Fitting an antibody to a Bacillus SH3b domain

The target is an SH3b domain-containing protein from the Bacillus cereus group. Its site spans strands and loops rich in aromatic residues.

Target: MLKRKMSVFVLSFLTLAATFFPSGHAAFADGPGYYTVMSNGEYVNMRSGPSTRYGIMLAYKPGSFLYVDCYKHGAYITGYYGTSNIWNHVYDPNLNTYGYISDTYMYTGSSSPVVPMCHSDR

The starting binder is an antibody Fv: VH: EVQLLESGGGLVQPGGSLRLSCAASGISKDSIAQEYWVRQAPGKGLEWIGSIFTGGRSVTYYADSAKGRFTISRDNSKNTLYLQMNSLRAEDTAVYYCARWEGLSKQLKGLWGQGTLVTVSS VL: DIQMTQSPSSLSASVGDRVTITCQASESVFGDGLAWYQQKPGKAPKLLIYRISMASSGVPSRFSGSGSGTDFTLTISSLQPEDFATYYCQQLPNNHTLAYTFGGGTKVEIK

Numbering runs sequentially along the heavy chain (HC) and light chain (LC). All structures and outcomes here are computed, not measured. Each candidate is compared with the baseline, the best design so far.

1. HC Thr54 hydrogen-bonds through its backbone to target Tyr34, as HC Gly103 does to target Pro93 and Asn96. Is HC p.Thr54Ile + p.Gly103Leu an improvement? Prediction: no, a large step backward. No reliable pose emerges, perhaps because leucine crowds a close backbone approach, though either substitution could be responsible.

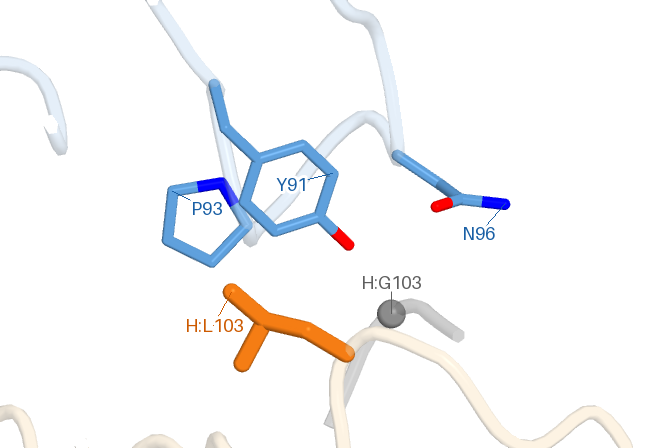
HC p.Gly103Leu overlaid on the baseline pose, with the old residue gray, the new one orange, and target Tyr91, Pro93 and Asn96 blue. In every panel, a dashed line is a polar contact in that particular model; some don't hold up in repeat predictions, and the text doesn't count them.

2. HC Phe53 rests against target Tyr34, Phe65 and Pro93, and LC Leu98 against that same Phe65. Is HC p.Phe53Val + LC p.Leu98Phe a downgrade? Prediction: yes, a severe one. Placement becomes uncertain. Valine may leave a gap that the added ring cannot fill.

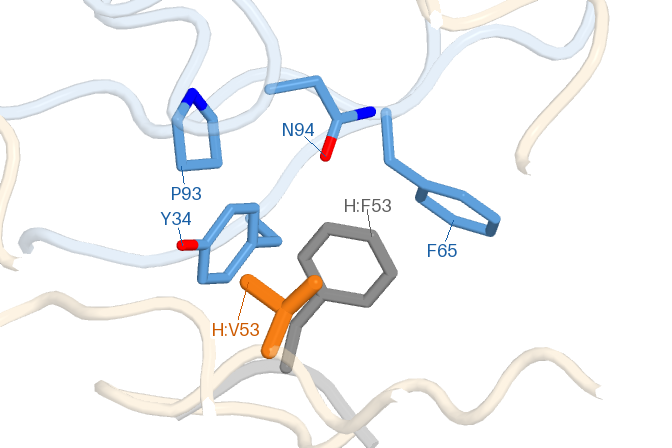
HC p.Phe53Val with target Tyr34, Phe65 and Pro93.

3. HC Trp101 lies against target Asn94 and hydrogen-bonds to its backbone. Does HC p.Trp101Arg leave affinity intact? Prediction: no, it drops. The binder finds no convincing position, possibly because a charge is hard to accommodate here.

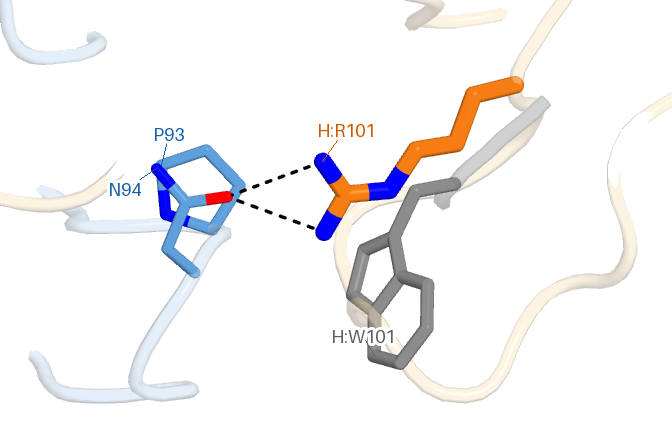
HC p.Trp101Arg with target Pro93 and Asn94.

4. LC Gly33 grazes target Leu95, and LC Leu92 leans on target Asn94. Does LC p.Gly33Ser + p.Leu92Pro improve on the baseline? Prediction: no, a step backward. The pose is unresolved. Either substitution could distort its loop by restricting the backbone.

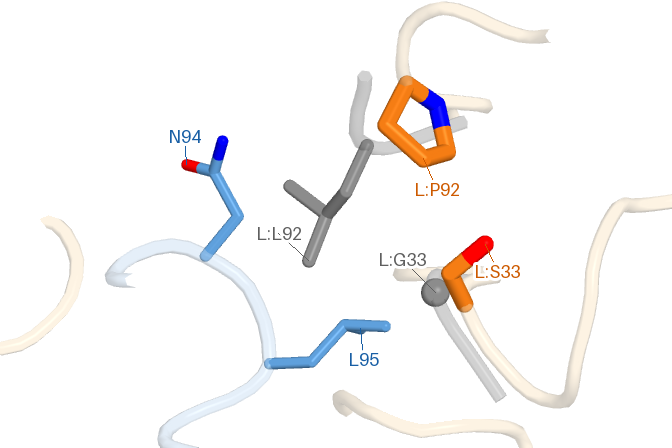
LC p.Gly33Ser + p.Leu92Pro overlaid on the baseline pose, near target Asn94 and Leu95.

5. HC Arg57 touches target Gly33 and Tyr35 and hydrogen-bonds to the target's Tyr34 backbone; HC Gly103 bonds to target Pro93 and Asn96. Should HC p.Arg57Met + p.Gly103Asn count as a downgrade? Prediction: yes, a large one. No dependable complex appears. Methionine lacks arginine's side-chain donors, and asparagine may crowd the loop.

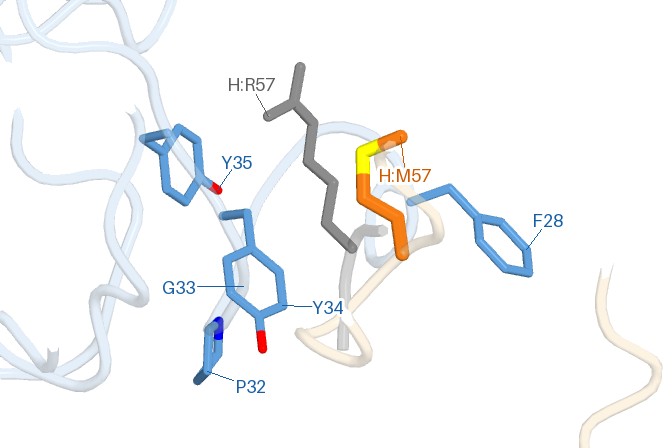
HC p.Arg57Met overlaid on the baseline pose, near target Gly33, Tyr34 and Tyr35.

6. HC Arg57 lies along target Gly33 to Tyr35, while HC Leu104 brushes target Tyr91, Asn96 and Tyr98. Does affinity survive HC p.Arg57Gln + p.Leu104Phe? Prediction: no, it falls sharply. Placement is unreliable. Glutamine's shorter reach or phenylalanine's bulk could explain it.

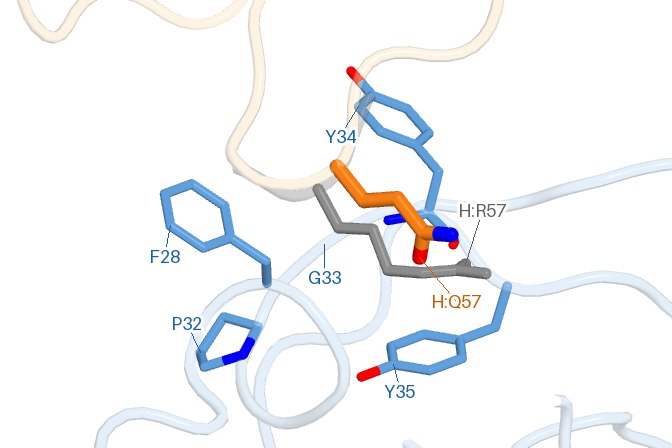
HC p.Arg57Gln overlaid on the baseline pose, near target Gly33, Tyr34 and Tyr35.

7. LC Leu92 contacts target Asn94. Is LC p.Leu92Phe a step forward? Prediction: yes, an improvement, and it becomes the baseline. Phenylalanine keeps the contact, plausibly offering the amide a broader, flatter surface. HC Leu104 settles against target Tyr91 and LC His96 moves from target Lys61 to Gly63, while HC Trp101 loses its bond to target Asn94.

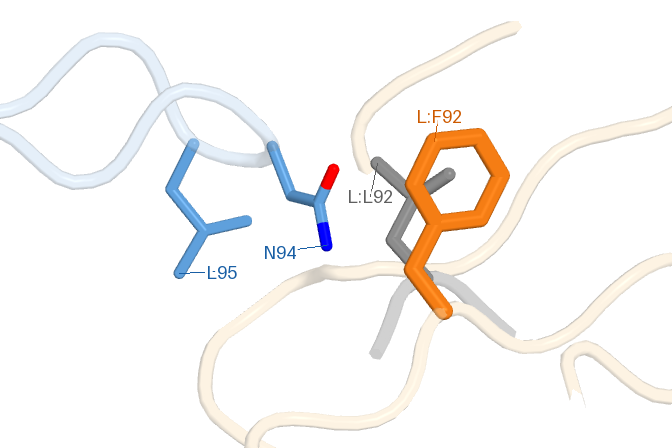
LC p.Leu92Phe with target Asn94 and Leu95.

8. LC Phe30 covers target Leu58, Tyr60 and Leu95, the last of which LC Gly31 just reaches. Is LC p.Phe30Glu + p.Gly31Asn a downgrade? Prediction: no, a large upgrade, and both carry forward. LC Glu30 meets and hydrogen-bonds to target Tyr43. LC Asn31 bonds to the target's Ala59 backbone and touches its Leu95. These polar contacts may outweigh the lost packing, including some by HC Leu104, but the credit cannot be divided.

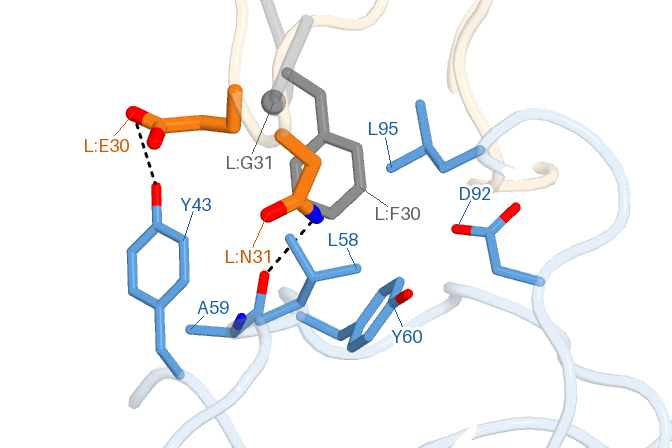
LC p.Phe30Glu + p.Gly31Asn with target Tyr43, Leu58, Ala59 and Leu95.

9. HC Arg57 now pairs backbones with target Pro32 and Tyr34, and LC Phe92 sits against target Asn94. Does HC p.Arg57Pro + LC p.Phe92Lys preserve affinity? Prediction: no, it drops steeply. No clear pose results. Proline has no backbone hydrogen to donate and lysine replaces a ring with a charge, so either may hurt.

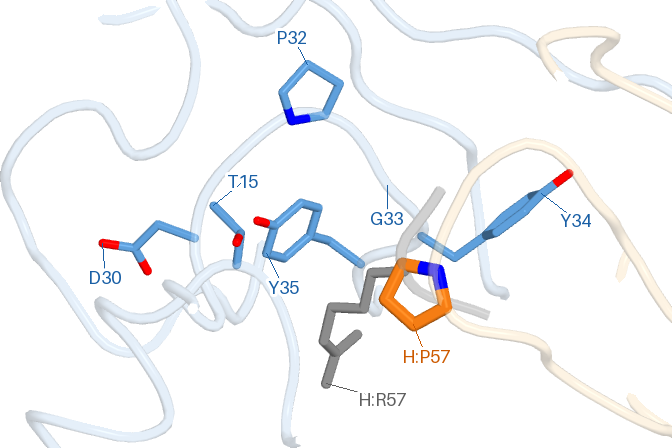
HC p.Arg57Pro with target Pro32, Gly33, Tyr34 and Tyr35.

10. HC Gly103's backbone bonds to target Asn96; LC Asn94 bonds to target Asp92 and the target's Phe65 backbone. Does HC p.Gly103Arg + LC p.Asn94Asp beat the baseline? Prediction: no, a major step backward. The binder shifts, with HC Arg103 reaching target Tyr91 and Tyr98 and LC Asp94 only skimming target Lys61. Repulsion from target Asp92 may contribute, as may arginine's bulk.

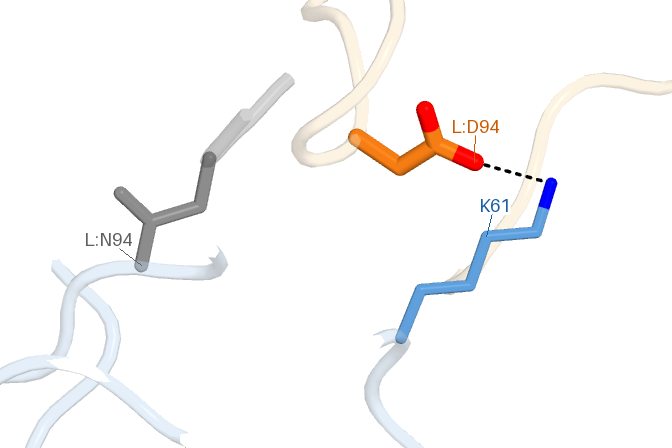
LC p.Asn94Asp near target Lys61, with the baseline overlaid on the candidate's pose.

11. HC Arg57 runs along target Pro32 to Tyr35, and LC Tyr100 hydrogen-bonds to target Asn94. Is HC p.Arg57Gly + LC p.Tyr100Arg a step down? Prediction: yes, a big one. The arrangement is uncertain, plausibly because two separate anchors change at once.

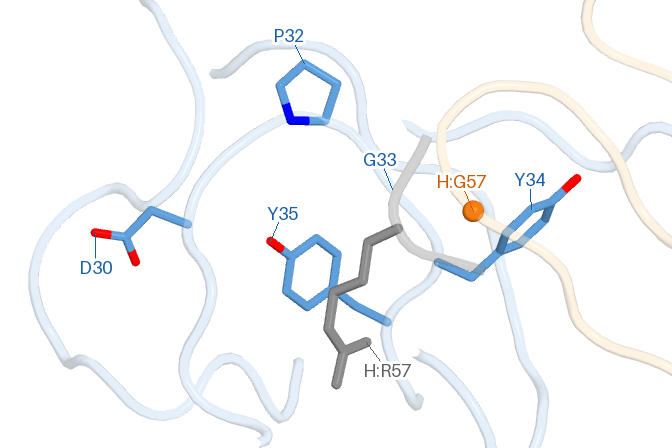
HC p.Arg57Gly with target Pro32, Gly33, Tyr34 and Tyr35.

12. HC Ile32 nestles against target Tyr67 and Tyr91; LC Asn94 bonds to target Phe65 and Asp92. Does affinity hold with HC p.Ile32Phe + LC p.Asn94Leu? Prediction: no, it falls substantially. No trustworthy pose is found. The ring may be too large, and leucine's side chain cannot hydrogen-bond.

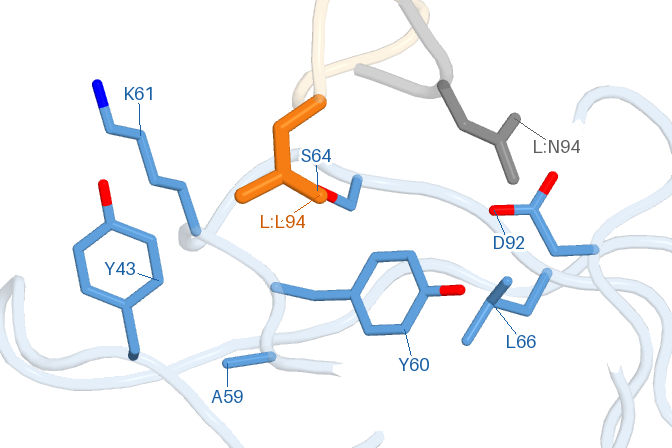
LC p.Asn94Leu overlaid on the baseline pose, near target Tyr60, Ser64 and Asp92.

13. LC Asn94 holds target Asp92 and the target's Phe65 backbone. Is LC p.Asn94Tyr alone an improvement? Prediction: no, a large step backward. Tyrosine touches target Tyr60, Asp92, Asn94 and Leu95, and its backbone bonds to target Ser64. However, the original hydrogen bonds vanish and neighboring binder residues lose contacts, suggesting that a compact amide fits better.

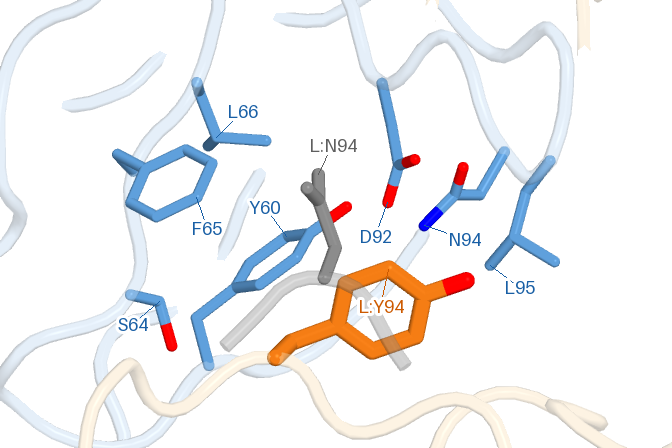
LC p.Asn94Tyr with target Tyr60, Ser64, Asp92 and Leu95.

14. HC Phe53 fits among target Tyr34, Phe65 and Pro93, and HC Gly103 bonds to target Asn96. Is HC p.Phe53Arg + p.Gly103Leu worse than the baseline? Prediction: yes, much worse. The pose is indeterminate. A charge probably suits this ring-lined patch poorly, though leucine may also interfere.

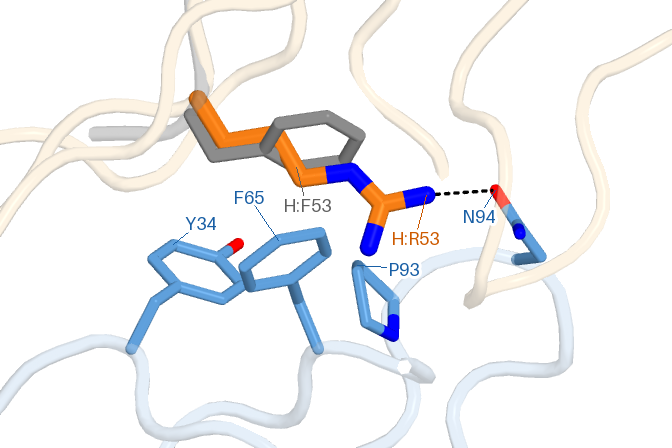
HC p.Phe53Arg with target Tyr34, Phe65 and Pro93.

15. HC Val59 contacts target Tyr34 and Phe65; LC His96 bonds to target Gly63 and touches Phe65 too. Does HC p.Val59Pro + LC p.His96Asn leave affinity unchanged? Prediction: no, it rises, and the pair joins the baseline. Proline keeps valine's partners, while LC Asn96 lies against target Ser64 and Phe65, bonding to the latter's backbone. That bond or a stiffer HC loop may help, even as HC Arg57 loses its backbone pairing.

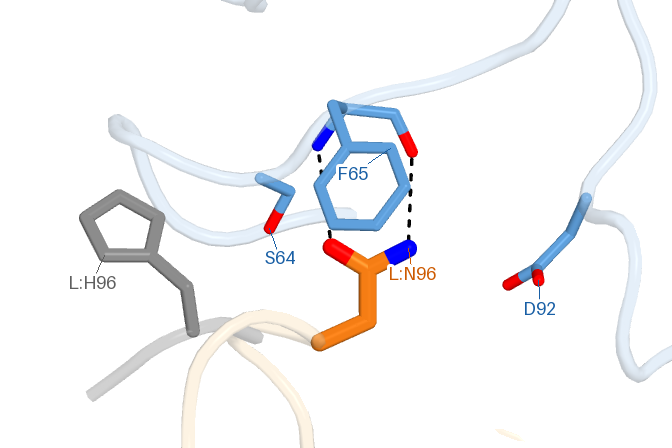
LC p.His96Asn near target Ser64 and Phe65, with the baseline overlaid on the candidate's pose.

16. HC Ser31 has no lasting target contact, and HC Trp101 rests on and bonds to target Asn94. Is HC p.Ser31Asn + p.Trp101Leu an advance? Prediction: yes, an improvement, and both are kept. Neither new residue holds a steady contact, so the cause is unclear. The third HC binding loop may resettle: HC Gln107 and Leu108 engage target Asn96, while HC Ile32 and Gly103 release target Pro93.

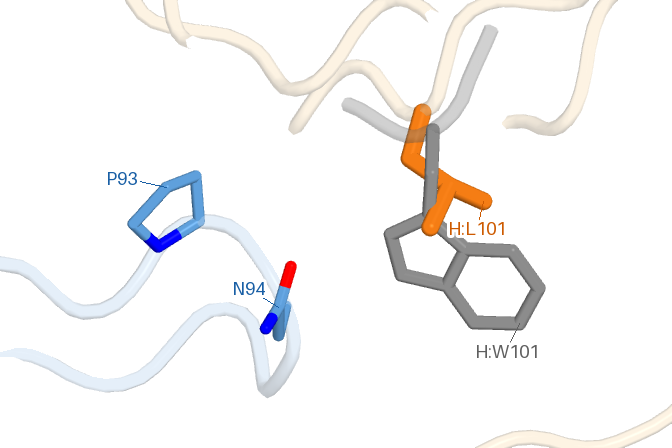
HC p.Trp101Leu with target Pro93 and Asn94.

17. HC Gln34 hydrogen-bonds to target Asn94. Is HC p.Gln34Met a downgrade? Prediction: yes, a large one. Methionine still touches that residue but loses the bond, suggesting that polar pairing matters more here than filling space.

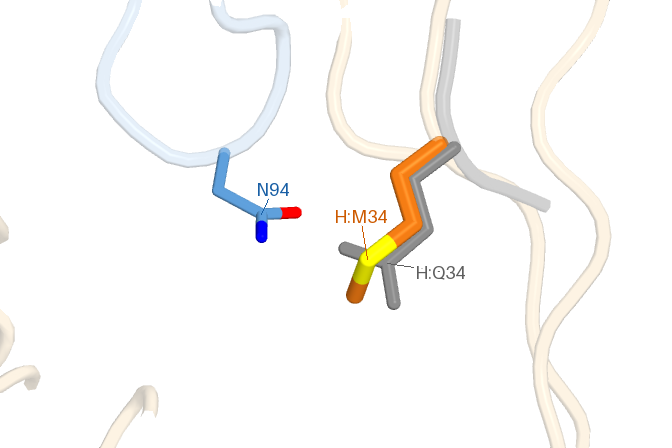
HC p.Gln34Met with target Asn94.

The best design is candidate 16, predicted to bind far better than the start, with a confidently modelled interface. It carries HC p.Ser31Asn + p.Val59Pro + p.Trp101Leu and LC p.Phe30Glu + p.Gly31Asn + p.Leu92Phe + p.His96Asn.

Final sequence: VH: EVQLLESGGGLVQPGGSLRLSCAASGISKDNIAQEYWVRQAPGKGLEWIGSIFTGGRSPTYYADSAKGRFTISRDNSKNTLYLQMNSLRAEDTAVYYCARLEGLSKQLKGLWGQGTLVTVSS VL: DIQMTQSPSSLSASVGDRVTITCQASESVENDGLAWYQQKPGKAPKLLIYRISMASSGVPSRFSGSGSGTDFTLTISSLQPEDFATYYCQQFPNNNTLAYTFGGGTKVEIK

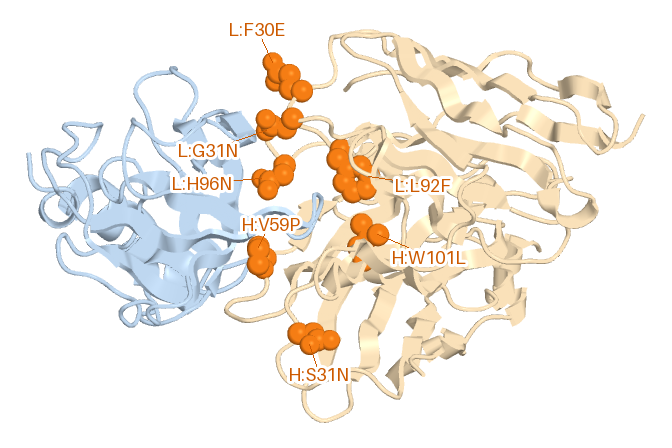
The final complex, with the target pale blue, the binder pale orange and substituted side chains as orange spheres.

What does this target want? The predictions favor surrounding target Asn94 with hydrogen-bonding partners, HC Gln34 and LC Tyr100, and an aromatic ring at LC 92. They also favor a compact amide at LC 94, which ends up bonding to the target's Ala59 and Lys61 backbone. Single substitutions support the choices at HC 34, LC 92 and LC 94.

The remaining preferences rest on paired changes. Nonpolar HC Phe53 and Pro59 cover target Tyr34 and Phe65, HC Ile32 meets target Tyr67 and Tyr91, and the long HC Arg57 reaches target Tyr35. Polar LC Glu30, Asn31 and Asn96 bond to target Tyr43 and to exposed target backbone.

The predictions argue against arginine at HC 101 and, less directly, against replacing HC Phe53, Arg57 or Gly103. Above all, they discourage trading the hydrogen-bonding amides at HC 34 and LC 94 for nonpolar or aromatic bulk.